Engineer: A tryptophan sits in the patch of Cupin, a protein from an Alphaproteobacteria bacterium, that this antibody has to cover, and two neighbouring glutamates lie close by. Here are the two starting sequences.

Target, Cupin: MTEQEFRDLASRDGFAEPALVEWGAGLINEEHTHDFTARIYVLSGELKIVCADRTSICQVGDHDALDAGTPHTEYVGTEGVAFLAARKSG
Starting antibody, VH and VL: VH: QVQLVQSGAEVRKPGASVTVSCKTSGYTYTNSYTVWVRQAPGQGLEWMGVIIDIVDFTYFAQKFKGRVTLTRDTSTSTVFMELSSLRSDDTAIYYCARNHRFEDGGTPQYAIAFWGQGTLVTVSS VL: DIVMTQSPLSLPVTPGEAASISCRSSQSLLNPGGPTKLDWYLQKPGQSPQLLIYLVSNRYTGVPHRFSGSGSGTEFTLKISRVEAEDVGVYYCMQRRSGMTFGQGTKVEIK

Predicted complex (target, then binder):
């Protein structure tokens, strides 16, 4: 999936305009939830997302999605991560 | 009751390696992480690195990259810190500490709240 | 690496007086989508560090209400409203926004 394809699908599926998020190397966001559905597209670096039933390792060009209310933990790789985040109110 | 128990004091010569262990008891070894911090005599706290319980992830302070290795044995709830190519200025007390999940007002919170007793490593000729 | 700078480095106080310790980061500690990852520790003489304040302003379990934390972005403060003899030791701020970094420490002493 390309960045433009990600943006097009997010728009088609009713997500808000994707925003750039940059997180620093080695950041750990302990388990939490969001009240929105999220889609992400990684532009640089690496992000690990750990849920109860899966672990997702997202590198450049990878994408992932989380439904509203899904508990998850985020681990940022050693070079940091930059990603597009599209949100849809749940 | 959670306790972190570290291995005993070590004496090494310059150029050697040392391994310090940190065993957690009274705590479920899931979805948490362990950090290593040292303190040279009369000095402040200095973070060395972090290792995660359930994913293959380590991250090190730039100063220690290439000399520090963190490993874990989940069957014994033990984390190991190895420091190689020792020099006299590596003489310090080495602490392990763990991130802890606790309830505050019915909401899960997380903080690095459990600390080991410290392990003195002395590097001398 | 994010550098944490504490002020003052030495803080002699009279029992019953207030104390204030500042901590400044070389980069913003704002964490988009999450809480600001800035904690405070006390190391009493001869002891391991103990957690006082987590995520800027939250007192850890059992920490007296005379301790409070505040701040945002790059500027953070720990206050002790009324210093007691058992508060003696070295206070450290620590960021965990990117890696982890301690300030130099502030030694609090009774004069």
């Amino acid at each position: 999936m390309t960045e433009q394809e990600f943006r097009d699908l997010a728009s088609r599926d009713g997500f808000a305009e994707p925003a750039l998020v940059e997180w620093g190397a080695g950041l750990i966001n302990e388990e939490h939830t969001h009240d929105f559905t999220a889609r992400i597209y990684v532009l640089s670096g690496e992000l690990k997302i750990v849920c109860a039933d899966r672990t997702s390792i997202c590198q450049v060009g990878d994408h992932d999605a989380l439904d509203a209310g899904t508990p998850h933990t985020e681990y940022v790789g050693t070079e940091g991560v930059a990603f597009l985040a599209a949100r849809k109110s749940g | 009751q959670v306790q972190l128990v570290q291995s005993g004091a070590e004496v090494r010569k310059p150029g050697a390696s040392v391994t310090v262990s940190c065993k957690t008891s009274g705590y479920t070894y899931t979805n948490s992480y362990t950090v290593w911090v040292r303190q040279a005599p009369g000095q402040g706290l200095e973070w060395m690195g972090v290792i995660i319980d359930i994913v293959d992830f380590t991250y090190f302070a730039q100063k220690f990259k290439g000399r520090v290795t963190l490993t874990r044995d989940t069957s014994t709830s033990t984390v190991f810190m190895e420091l190689s190519s020792l020099r006299s200025d590596d003489t310090a007390i080495y602490y392990c500490a763990r991130n802890h999940r606790f309830e505050d007002g019915g909401t899960p919170q997380y903080a690095i709240a459990f600390w080991g007793q410290g392990t003195l490593v002395t590097v001398s000729s | 690496d994010i550098v944490m700078t504490q002020s003052p480095l030495s803080l002699p106080v009279t029992p019953g007086e207030a104390a204030s310790i500042s901590c400044r980061s070389s980069q913003s500690l704002l964490n988009p989508g999450g809480p600001t990852k800035l904690d405070w520790y006390l190391q009493k003489p001869g002891q391991s560090p103990q957690l006082l304040i987590y995520l800027v302003s939250n007192r850890y379990t059992g920490v007296p209400h005379r301790f409070s934390g505040s701040g945002s972005g790059t500027e953070f403060t720990l206050k002790i409203s009324r210093v007691e003899a058992e508060d003696v030791g070295v206070y450290y701020c620590m960021q965990r926004r990117s890696g982890m970094t301690f300030g130099q420490g502030t030694k609090v002493e009774i004069k």

Engineer: Numbering runs sequentially along each chain. What does the starting design place on that patch?

Analyst: The tryptophan is target Trp23, and the glutamates are Glu30 and Glu31. VL Lys37 and VL Arg96 both form salt bridges with Glu30, while VH mostly covers Ile28, Tyr75 and the glycine-rich turn around Ala25. The structures and the outcomes alike are computed; no experiment has checked any of them.

Engineer: The first trial makes two VL swaps, Gly33→Phe in CDR-L1 and Arg97→Tyr in CDR-L3. How do they fare?

Analyst: Together they are predicted to strengthen binding, so this design becomes the parent. Gly33 only brushes target His34, whereas Phe33 packs on Val21 and Arg87. Arg97 has loose contact with Trp23 and its neighbours; Tyr97 packs on Trp23, Gly24 and Leu27, and its side chain hydrogen-bonds to the backbone of Glu22. Aromatic surface probably suits this patch, but the trial cannot divide the credit.

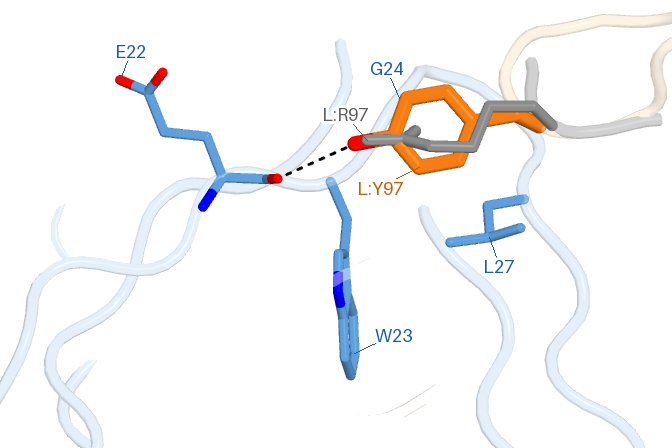
Close-up of VL Arg97→Tyr, with the old side chain gray, the new one orange, and target residues Glu22, Trp23, Gly24 and Leu27 blue. In every panel, a dashed line is a polar contact in that particular model; the description keeps to bonds found in a majority of the models.

Engineer: Next is a single swap in CDR-H1, VH Tyr33→Trp. Tyr33 packs on Ile28 and hydrogen-bonds to Glu30. What does tryptophan do?

Analyst: It is predicted to be very harmful, and the parent stays. The model finds no placement of the complex it trusts, so there are no new contacts to interpret. Tryptophan's extra bulk may be the problem.

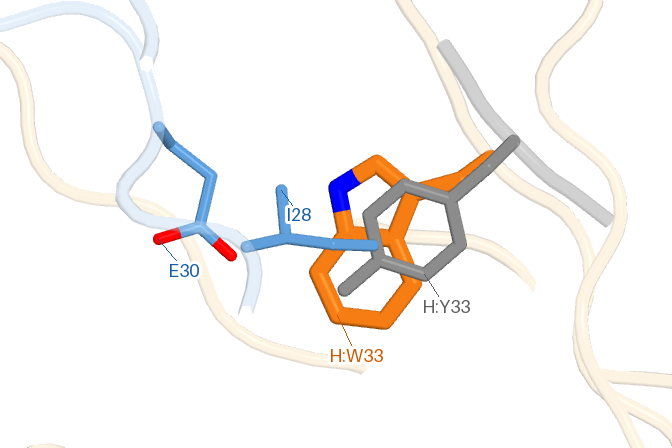
Close-up of VH Tyr33→Trp with target residues Ile28 and Glu30.

Engineer: The same VH Tyr33→Trp returns, now paired with VL Tyr97→Met. Does the pairing change anything?

Analyst: Predicted affinity still falls sharply, and the parent is kept. Trp33 now packs on Ile28 and Glu30, without tyrosine's hydrogen bond. Met97 keeps Leu27 but loses Trp23, Gly24 and the bond to Glu22's backbone. Nearby, VL Asn31 loses its hydrogen bond to Asn29, and VL Pro32 loses its backbone bond to Trp23. Methionine's lack of a ring may add to the harm, though the two swaps cannot be separated here.

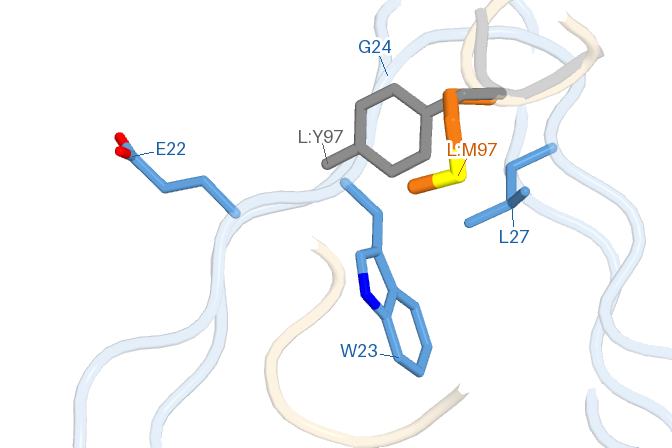
Close-up of VL Tyr97→Met with target residues Glu22, Trp23, Gly24 and Leu27.

Engineer: Now two VL swaps, Phe33→Ile in CDR-L1 and Ser98→Asn in CDR-L3. What is the verdict?

Analyst: The pair underperforms the parent in silico and is dropped. Ile33 packs on Trp23 and Arg87 but no longer on Val21. Asn98 still packs on Gly24, yet the hydrogen bond from Ser98 to Ala25's backbone is gone. The VL Asn31 and Pro32 bonds to Asn29 and Trp23 disappear too. Isoleucine offers less surface than phenylalanine, which may contribute; neither swap can be blamed alone.

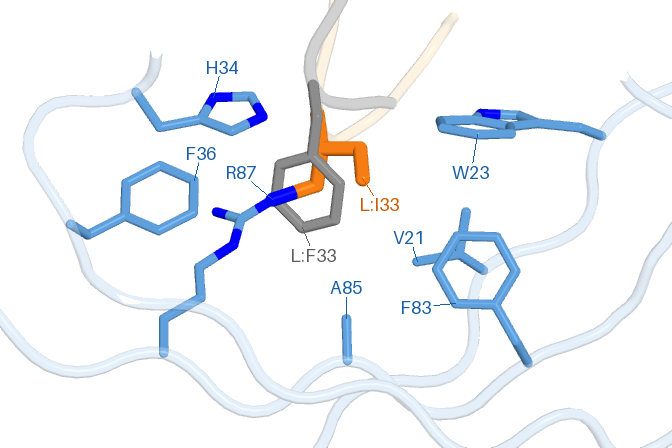
Close-up of VL Phe33→Ile with target residues Val21, Trp23, His34, Phe36, Phe83, Ala85 and Arg87.

Engineer: VL again: Asn31→Gln in CDR-L1 with Met100→Phe in CDR-L3. Asn31 hydrogen-bonds to Trp23 and Asn29, while Met100 has no steady contact. Where does that lead?

Analyst: Predicted affinity rises, and this becomes the new parent. Gln31 keeps only the bond to Asn29, and Phe100 merely grazes Ile28. VL Lys37 gains packing on Asn29, while VL Gly99 loses a backbone-to-backbone bond with Ala25. These contacts do not clearly explain the gain, nor show which swap brings it.

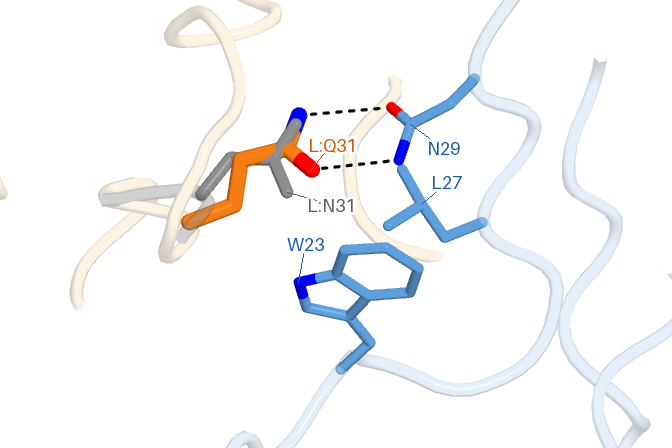
Close-up of VL Asn31→Gln with target residues Trp23, Leu27 and Asn29.

Engineer: Turning to CDR-H3, VH Tyr110→Trp. Tyr110 packs on both Glu30 and Glu31. Does the larger ring matter?

Analyst: It is predicted to be harmless but no improvement, so the parent remains. Trp110 packs on Glu30 and gives up Glu31, a contact that seems to count for little.

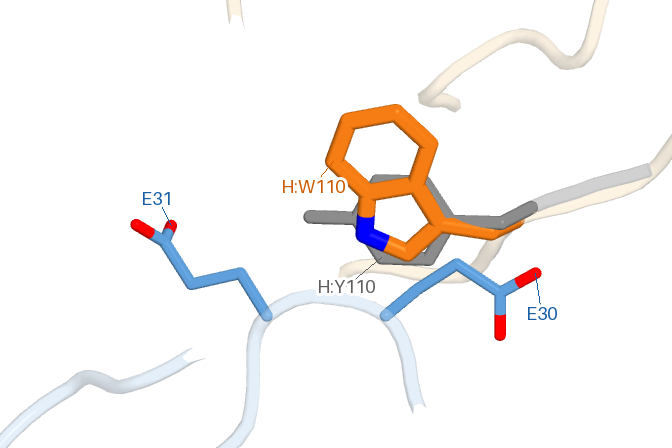
Close-up of VH Tyr110→Trp with target residues Glu30 and Glu31.

Engineer: What about VH Tyr110→Thr together with VL Phe33→Met?

Analyst: This pair is predicted to weaken binding, and the parent holds. Thr110 touches Glu30 alone, while Met33 keeps Val21 and Arg87. VH Asn31 and VH Arg101 both gain contacts with Glu31, but VL Pro32 stops packing on Val21. The contacts offer no clear reason, and the trial does not say which swap costs more.

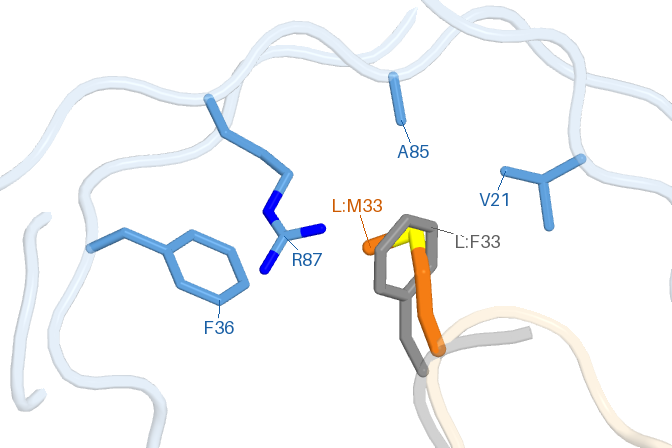
Close-up of VL Phe33→Met with target residues Val21, Phe36, Ala85 and Arg87.

Engineer: Two CDR-H3 swaps now, VH Asn99→Thr and VH Tyr110→Asp. That second one puts an acid beside the glutamates. What follows?

Analyst: Predicted affinity stays about level, so the parent is unchanged. Asn99 only skims Glu30, and Thr99 has no steady contact. Asp110 packs on Glu30 despite their like charges. Meanwhile VH Arg101 forms a salt bridge with Glu31, and that attraction may offset the repulsion.

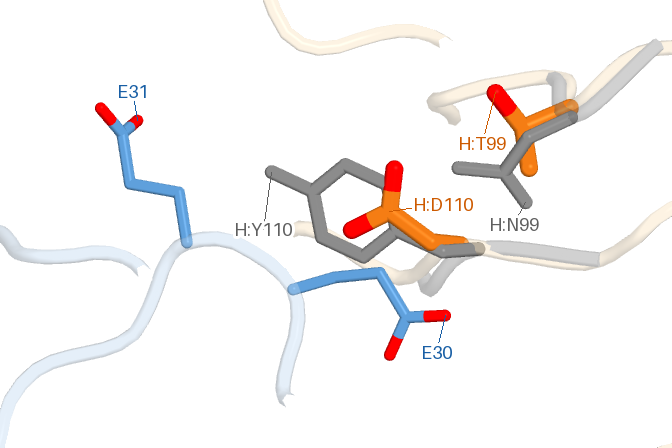
Close-up of VH Tyr110→Asp and VH Asn99→Thr with target residues Glu30 and Glu31.

Engineer: Next, VH Ile52→Leu in CDR-H2 with VL Lys37→Pro in CDR-L1. Lys37 reaches Leu27, Ile28, Asn29 and Glu30. How does the pair do?

Analyst: It is predicted to be severely harmful, and the parent stays. Pro37 keeps no steady contact: the salt bridge with Glu30, the hydrogen bond to Ile28's backbone and the packing on Leu27 and Asn29 all go. Leu52 still packs on Tyr75 but not on Ile28. Losing a positive charge opposite Glu30 is a likely cause, although the leucine's share is unknown.

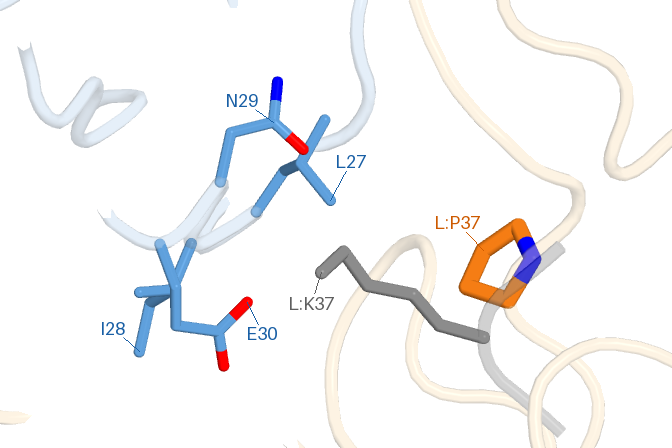
Close-up of VL Lys37→Pro with target residues Leu27, Ile28, Asn29 and Glu30.

Engineer: A lone CDR-L3 swap, VL Ser98→Arg. Can a long, charged side chain replace the serine?

Analyst: Not well: predicted affinity decreases, and the parent is retained. Arg98 packs on Gly24 and Ala25 but loses serine's hydrogen bond to Ala25's backbone. VL Gly99 regains its own backbone bond with Ala25, without rescuing the design. Arginine's size is probably a poor match for this spot.

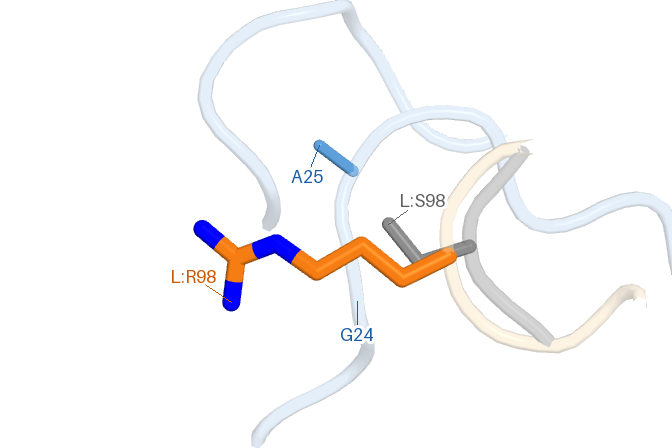
Close-up of VL Ser98→Arg with target residues Gly24 and Ala25.

Engineer: Two more in CDR-L3, VL Tyr97→Leu and VL Phe100→Met. In this parent, Tyr97's side chain bonds to the backbone of Gly24 rather than Glu22. What changes?

Analyst: The design underperforms the parent by a wide margin in silico and is set aside. Leu97 touches only Leu27, losing Trp23, Gly24 and the hydrogen bond. Met100 has no steady contact, where Phe100 has only a glancing one. VL Pro32 also lets go of Val21 and Trp23. Leucine has neither the ring nor the polar group of tyrosine, a plausible cause, though the swaps are tested together.

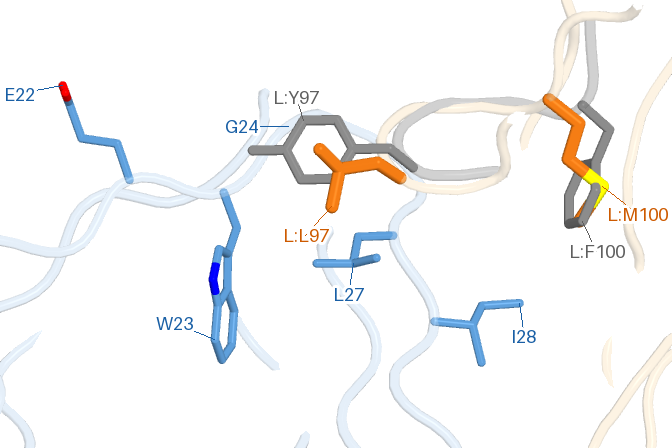
Close-up of VL Tyr97→Leu and VL Phe100→Met with target residues Glu22, Trp23, Gly24, Leu27 and Ile28.

Engineer: In CDR-H2, VH Ile52→Ala. Ile52 packs on Ile28 and Tyr75, so this trims a side chain that is in contact. What is the result?

Analyst: The swap is predicted to be helpful, and it gives a new parent. Ala52 itself only skims Tyr75. Its neighbours take over: VH Phe57 now packs on Ile28 and Tyr75, and VH Val55 on Val50. The smaller side chain may leave them room.

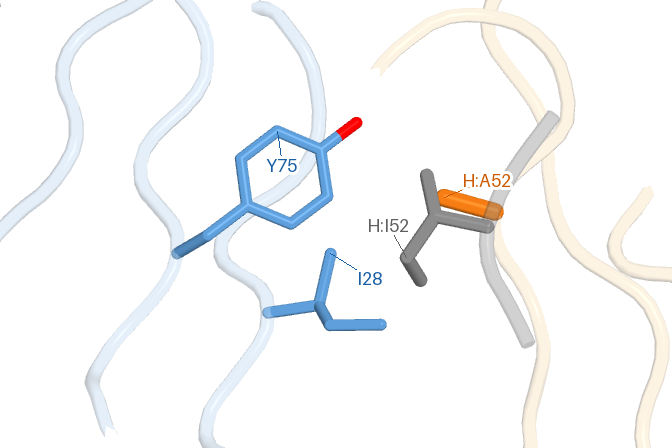
Close-up of VH Ile52→Ala with target residues Ile28 and Tyr75.

Engineer: VH Tyr59→Arg in CDR-H2 comes with VL Tyr97→Gln in CDR-L3. Which contacts survive?

Analyst: Predicted affinity drops steeply, so the parent stands. Arg59 keeps all of Tyr59's packing, on Ala25, Gly26 and Thr78. Gln97 retains only Leu27, losing Trp23, Gly24 and the bond to Gly24's backbone. Hydrogen bonds from VH Asn31 to Thr73, VL Gln31 to Asn29 and VL Pro32's backbone to Trp23 also vanish. The lost aromatic ring at 97 is the likelier culprit, but arginine is not cleared.

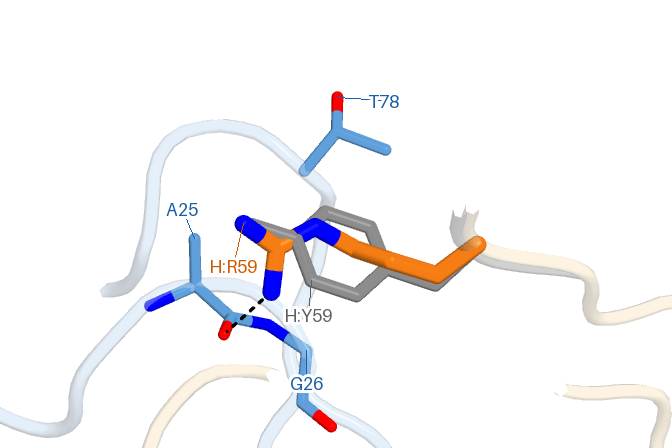
Close-up of VH Tyr59→Arg with target residues Ala25, Gly26 and Thr78.

Engineer: Back to CDR-H1 for VH Tyr33→Asn, a much smaller side chain. Does it hold up?

Analyst: It does; predicted affinity barely moves, and the parent is kept. Asn33 still packs on Ile28 but drops both its packing on Glu30 and its hydrogen bond there. VH Ala52 picks up packing on Tyr75. Tyrosine's contacts with Glu30 therefore look dispensable.

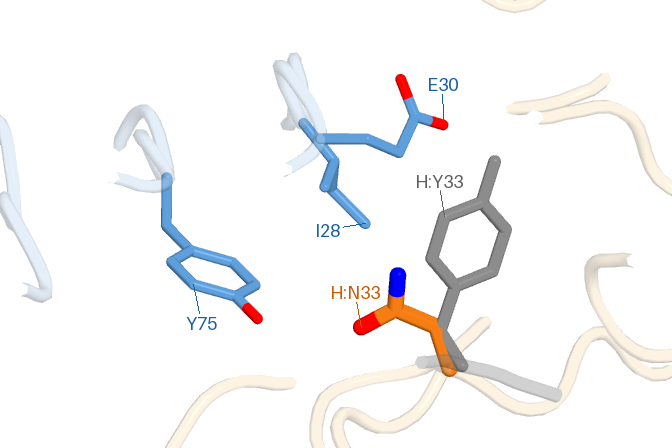
Close-up of VH Tyr33→Asn with target residues Ile28, Glu30 and Tyr75.

Engineer: VH Ala52→Phe puts a big ring in the middle of CDR-H2. Better filled, or overfilled?

Analyst: Overfilled, it seems: the swap is predicted to weaken binding greatly, and the parent stays. Phe52 does pack on Ile28 and Tyr75. However, VH Val55 loses Val50, VH Asp56 loses its backbone hydrogen bond to Lys48, and VH Phe57 loses Gly26. The ring's size probably disturbs its neighbours.

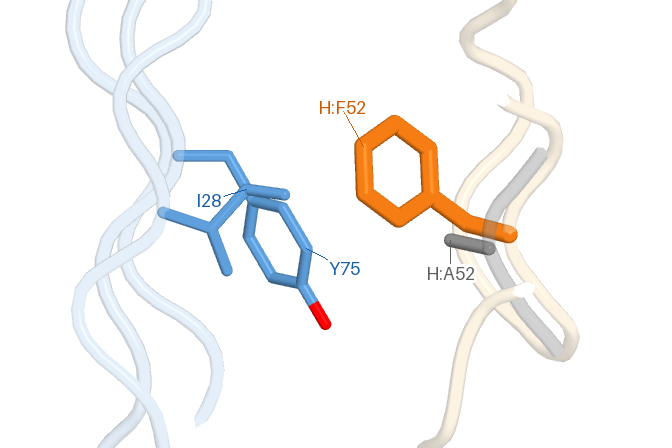
Close-up of VH Ala52→Phe with target residues Ile28 and Tyr75.

Engineer: VH Tyr33→Trp is tried on the current parent, alongside VL Phe100→Leu. How does this version compare?

Analyst: It is predicted to be harmful, so the parent is unchanged. Trp33 packs on Ile28 and Glu30 but lacks the hydrogen bond to Glu30, and Leu100 has no steady contact. New hydrogen bonds from VL Lys37 to Asn29 and between the backbones of VL Gly99 and Ala25 do not compensate. Tryptophan's bulk remains a reasonable suspect, with leucine's part unresolved.

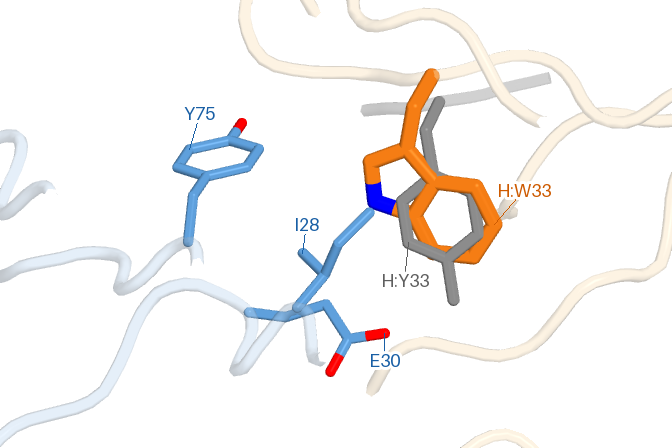
Close-up of VH Tyr33→Trp with target residues Ile28, Glu30 and Tyr75.

Engineer: Two adjacent CDR-L3 swaps, VL Arg96→Pro and VL Tyr97→Arg. What happens to the grip on Glu30 and Trp23?

Analyst: Both suffer, and the pair is predicted to weaken binding; the parent remains. Pro96 grazes Leu27 and cannot replace Arg96's salt bridge with Glu30. Arg97 makes only light contact with Glu22, Gly24 and Leu27, none with Trp23. Lost charge pairing and lost aromatic packing may both matter, but they are not tested apart.

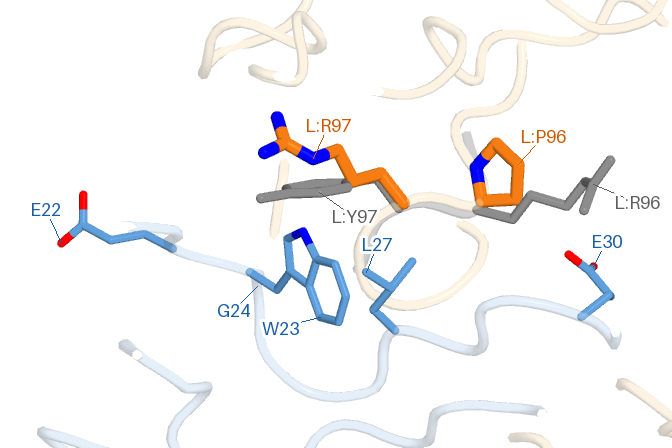
Close-up of VL Tyr97→Arg and VL Arg96→Pro with target residues Glu22, Trp23, Gly24, Leu27 and Glu30.

Engineer: And VH Tyr110→His in CDR-H3?

Analyst: Predicted affinity is essentially unchanged, so the parent is retained. His110 packs on Glu30 and keeps the side-chain hydrogen bond to Glu31's backbone, giving up only the packing on Glu31. This position appears forgiving.

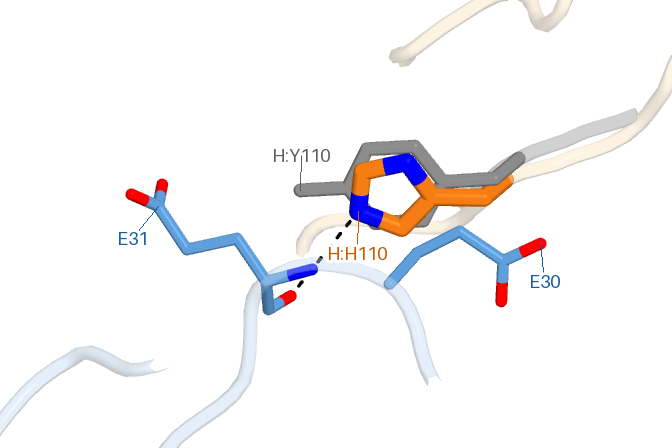
Close-up of VH Tyr110→His with target residues Glu30 and Glu31.

Engineer: That is the last trial. Which design comes out on top?

Analyst: The parent set by VH Ile52→Ala. It also carries VL Asn31→Gln, Gly33→Phe, Arg97→Tyr and Met100→Phe, and its predicted affinity is far above the start's.

Best design, VH and VL: VH: QVQLVQSGAEVRKPGASVTVSCKTSGYTYTNSYTVWVRQAPGQGLEWMGVIADIVDFTYFAQKFKGRVTLTRDTSTSTVFMELSSLRSDDTAIYYCARNHRFEDGGTPQYAIAFWGQGTLVTVSS VL: DIVMTQSPLSLPVTPGEAASISCRSSQSLLQPFGPTKLDWYLQKPGQSPQLLIYLVSNRYTGVPHRFSGSGSGTEFTLKISRVEAEDVGVYYCMQRYSGFTFGQGTKVEIK

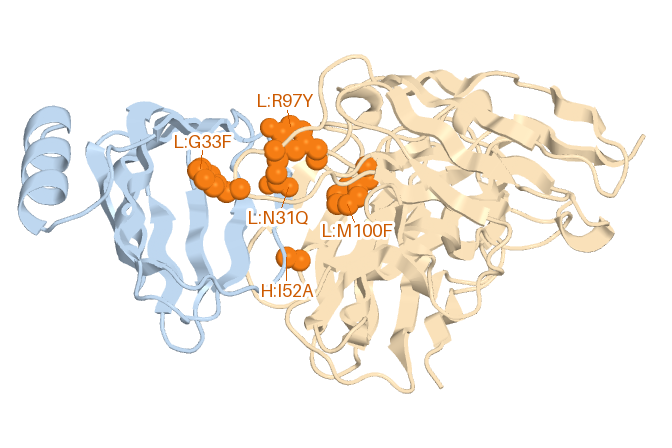
The whole final complex, with the target pale blue, the antibody pale orange, and the side chains that differ from the start shown as orange spheres.

Engineer: So what does this target want from a binder?

Analyst: The predictions favor an aromatic side chain with a polar group at VL 97, where tyrosine covers Trp23, Gly24 and Leu27. Methionine, leucine, glutamine and arginine all sit in losing designs, though always beside another swap. At VL 33, phenylalanine against Val21 and Arg87 looks preferable to isoleucine or methionine, with the same caveat.

Engineer: And around Glu30?

Analyst: Positive charge. VL Lys37 and VL Arg96 both pair with it, and the designs that replace either with proline do worse, again in company with other swaps. VL 98 favors a small polar residue: serine bonds to Ala25's backbone, and arginine alone is predicted to be harmful.

Engineer: What about the heavy chain?

Analyst: Keep VH 52 small, so that Val55 and Phe57 can pack on the target; alanine is predicted to beat isoleucine, and phenylalanine is much worse than alanine. Avoid tryptophan at VH 33, where asparagine is tolerated. VH 110 accepts tryptophan or histidine without predicted loss, so it is a poor place to look for large gains. VH Tyr59 covers Ala25, Gly26 and Thr78, but its own importance is unsettled, as are the separate contributions of VL Gln31 and VL Phe100.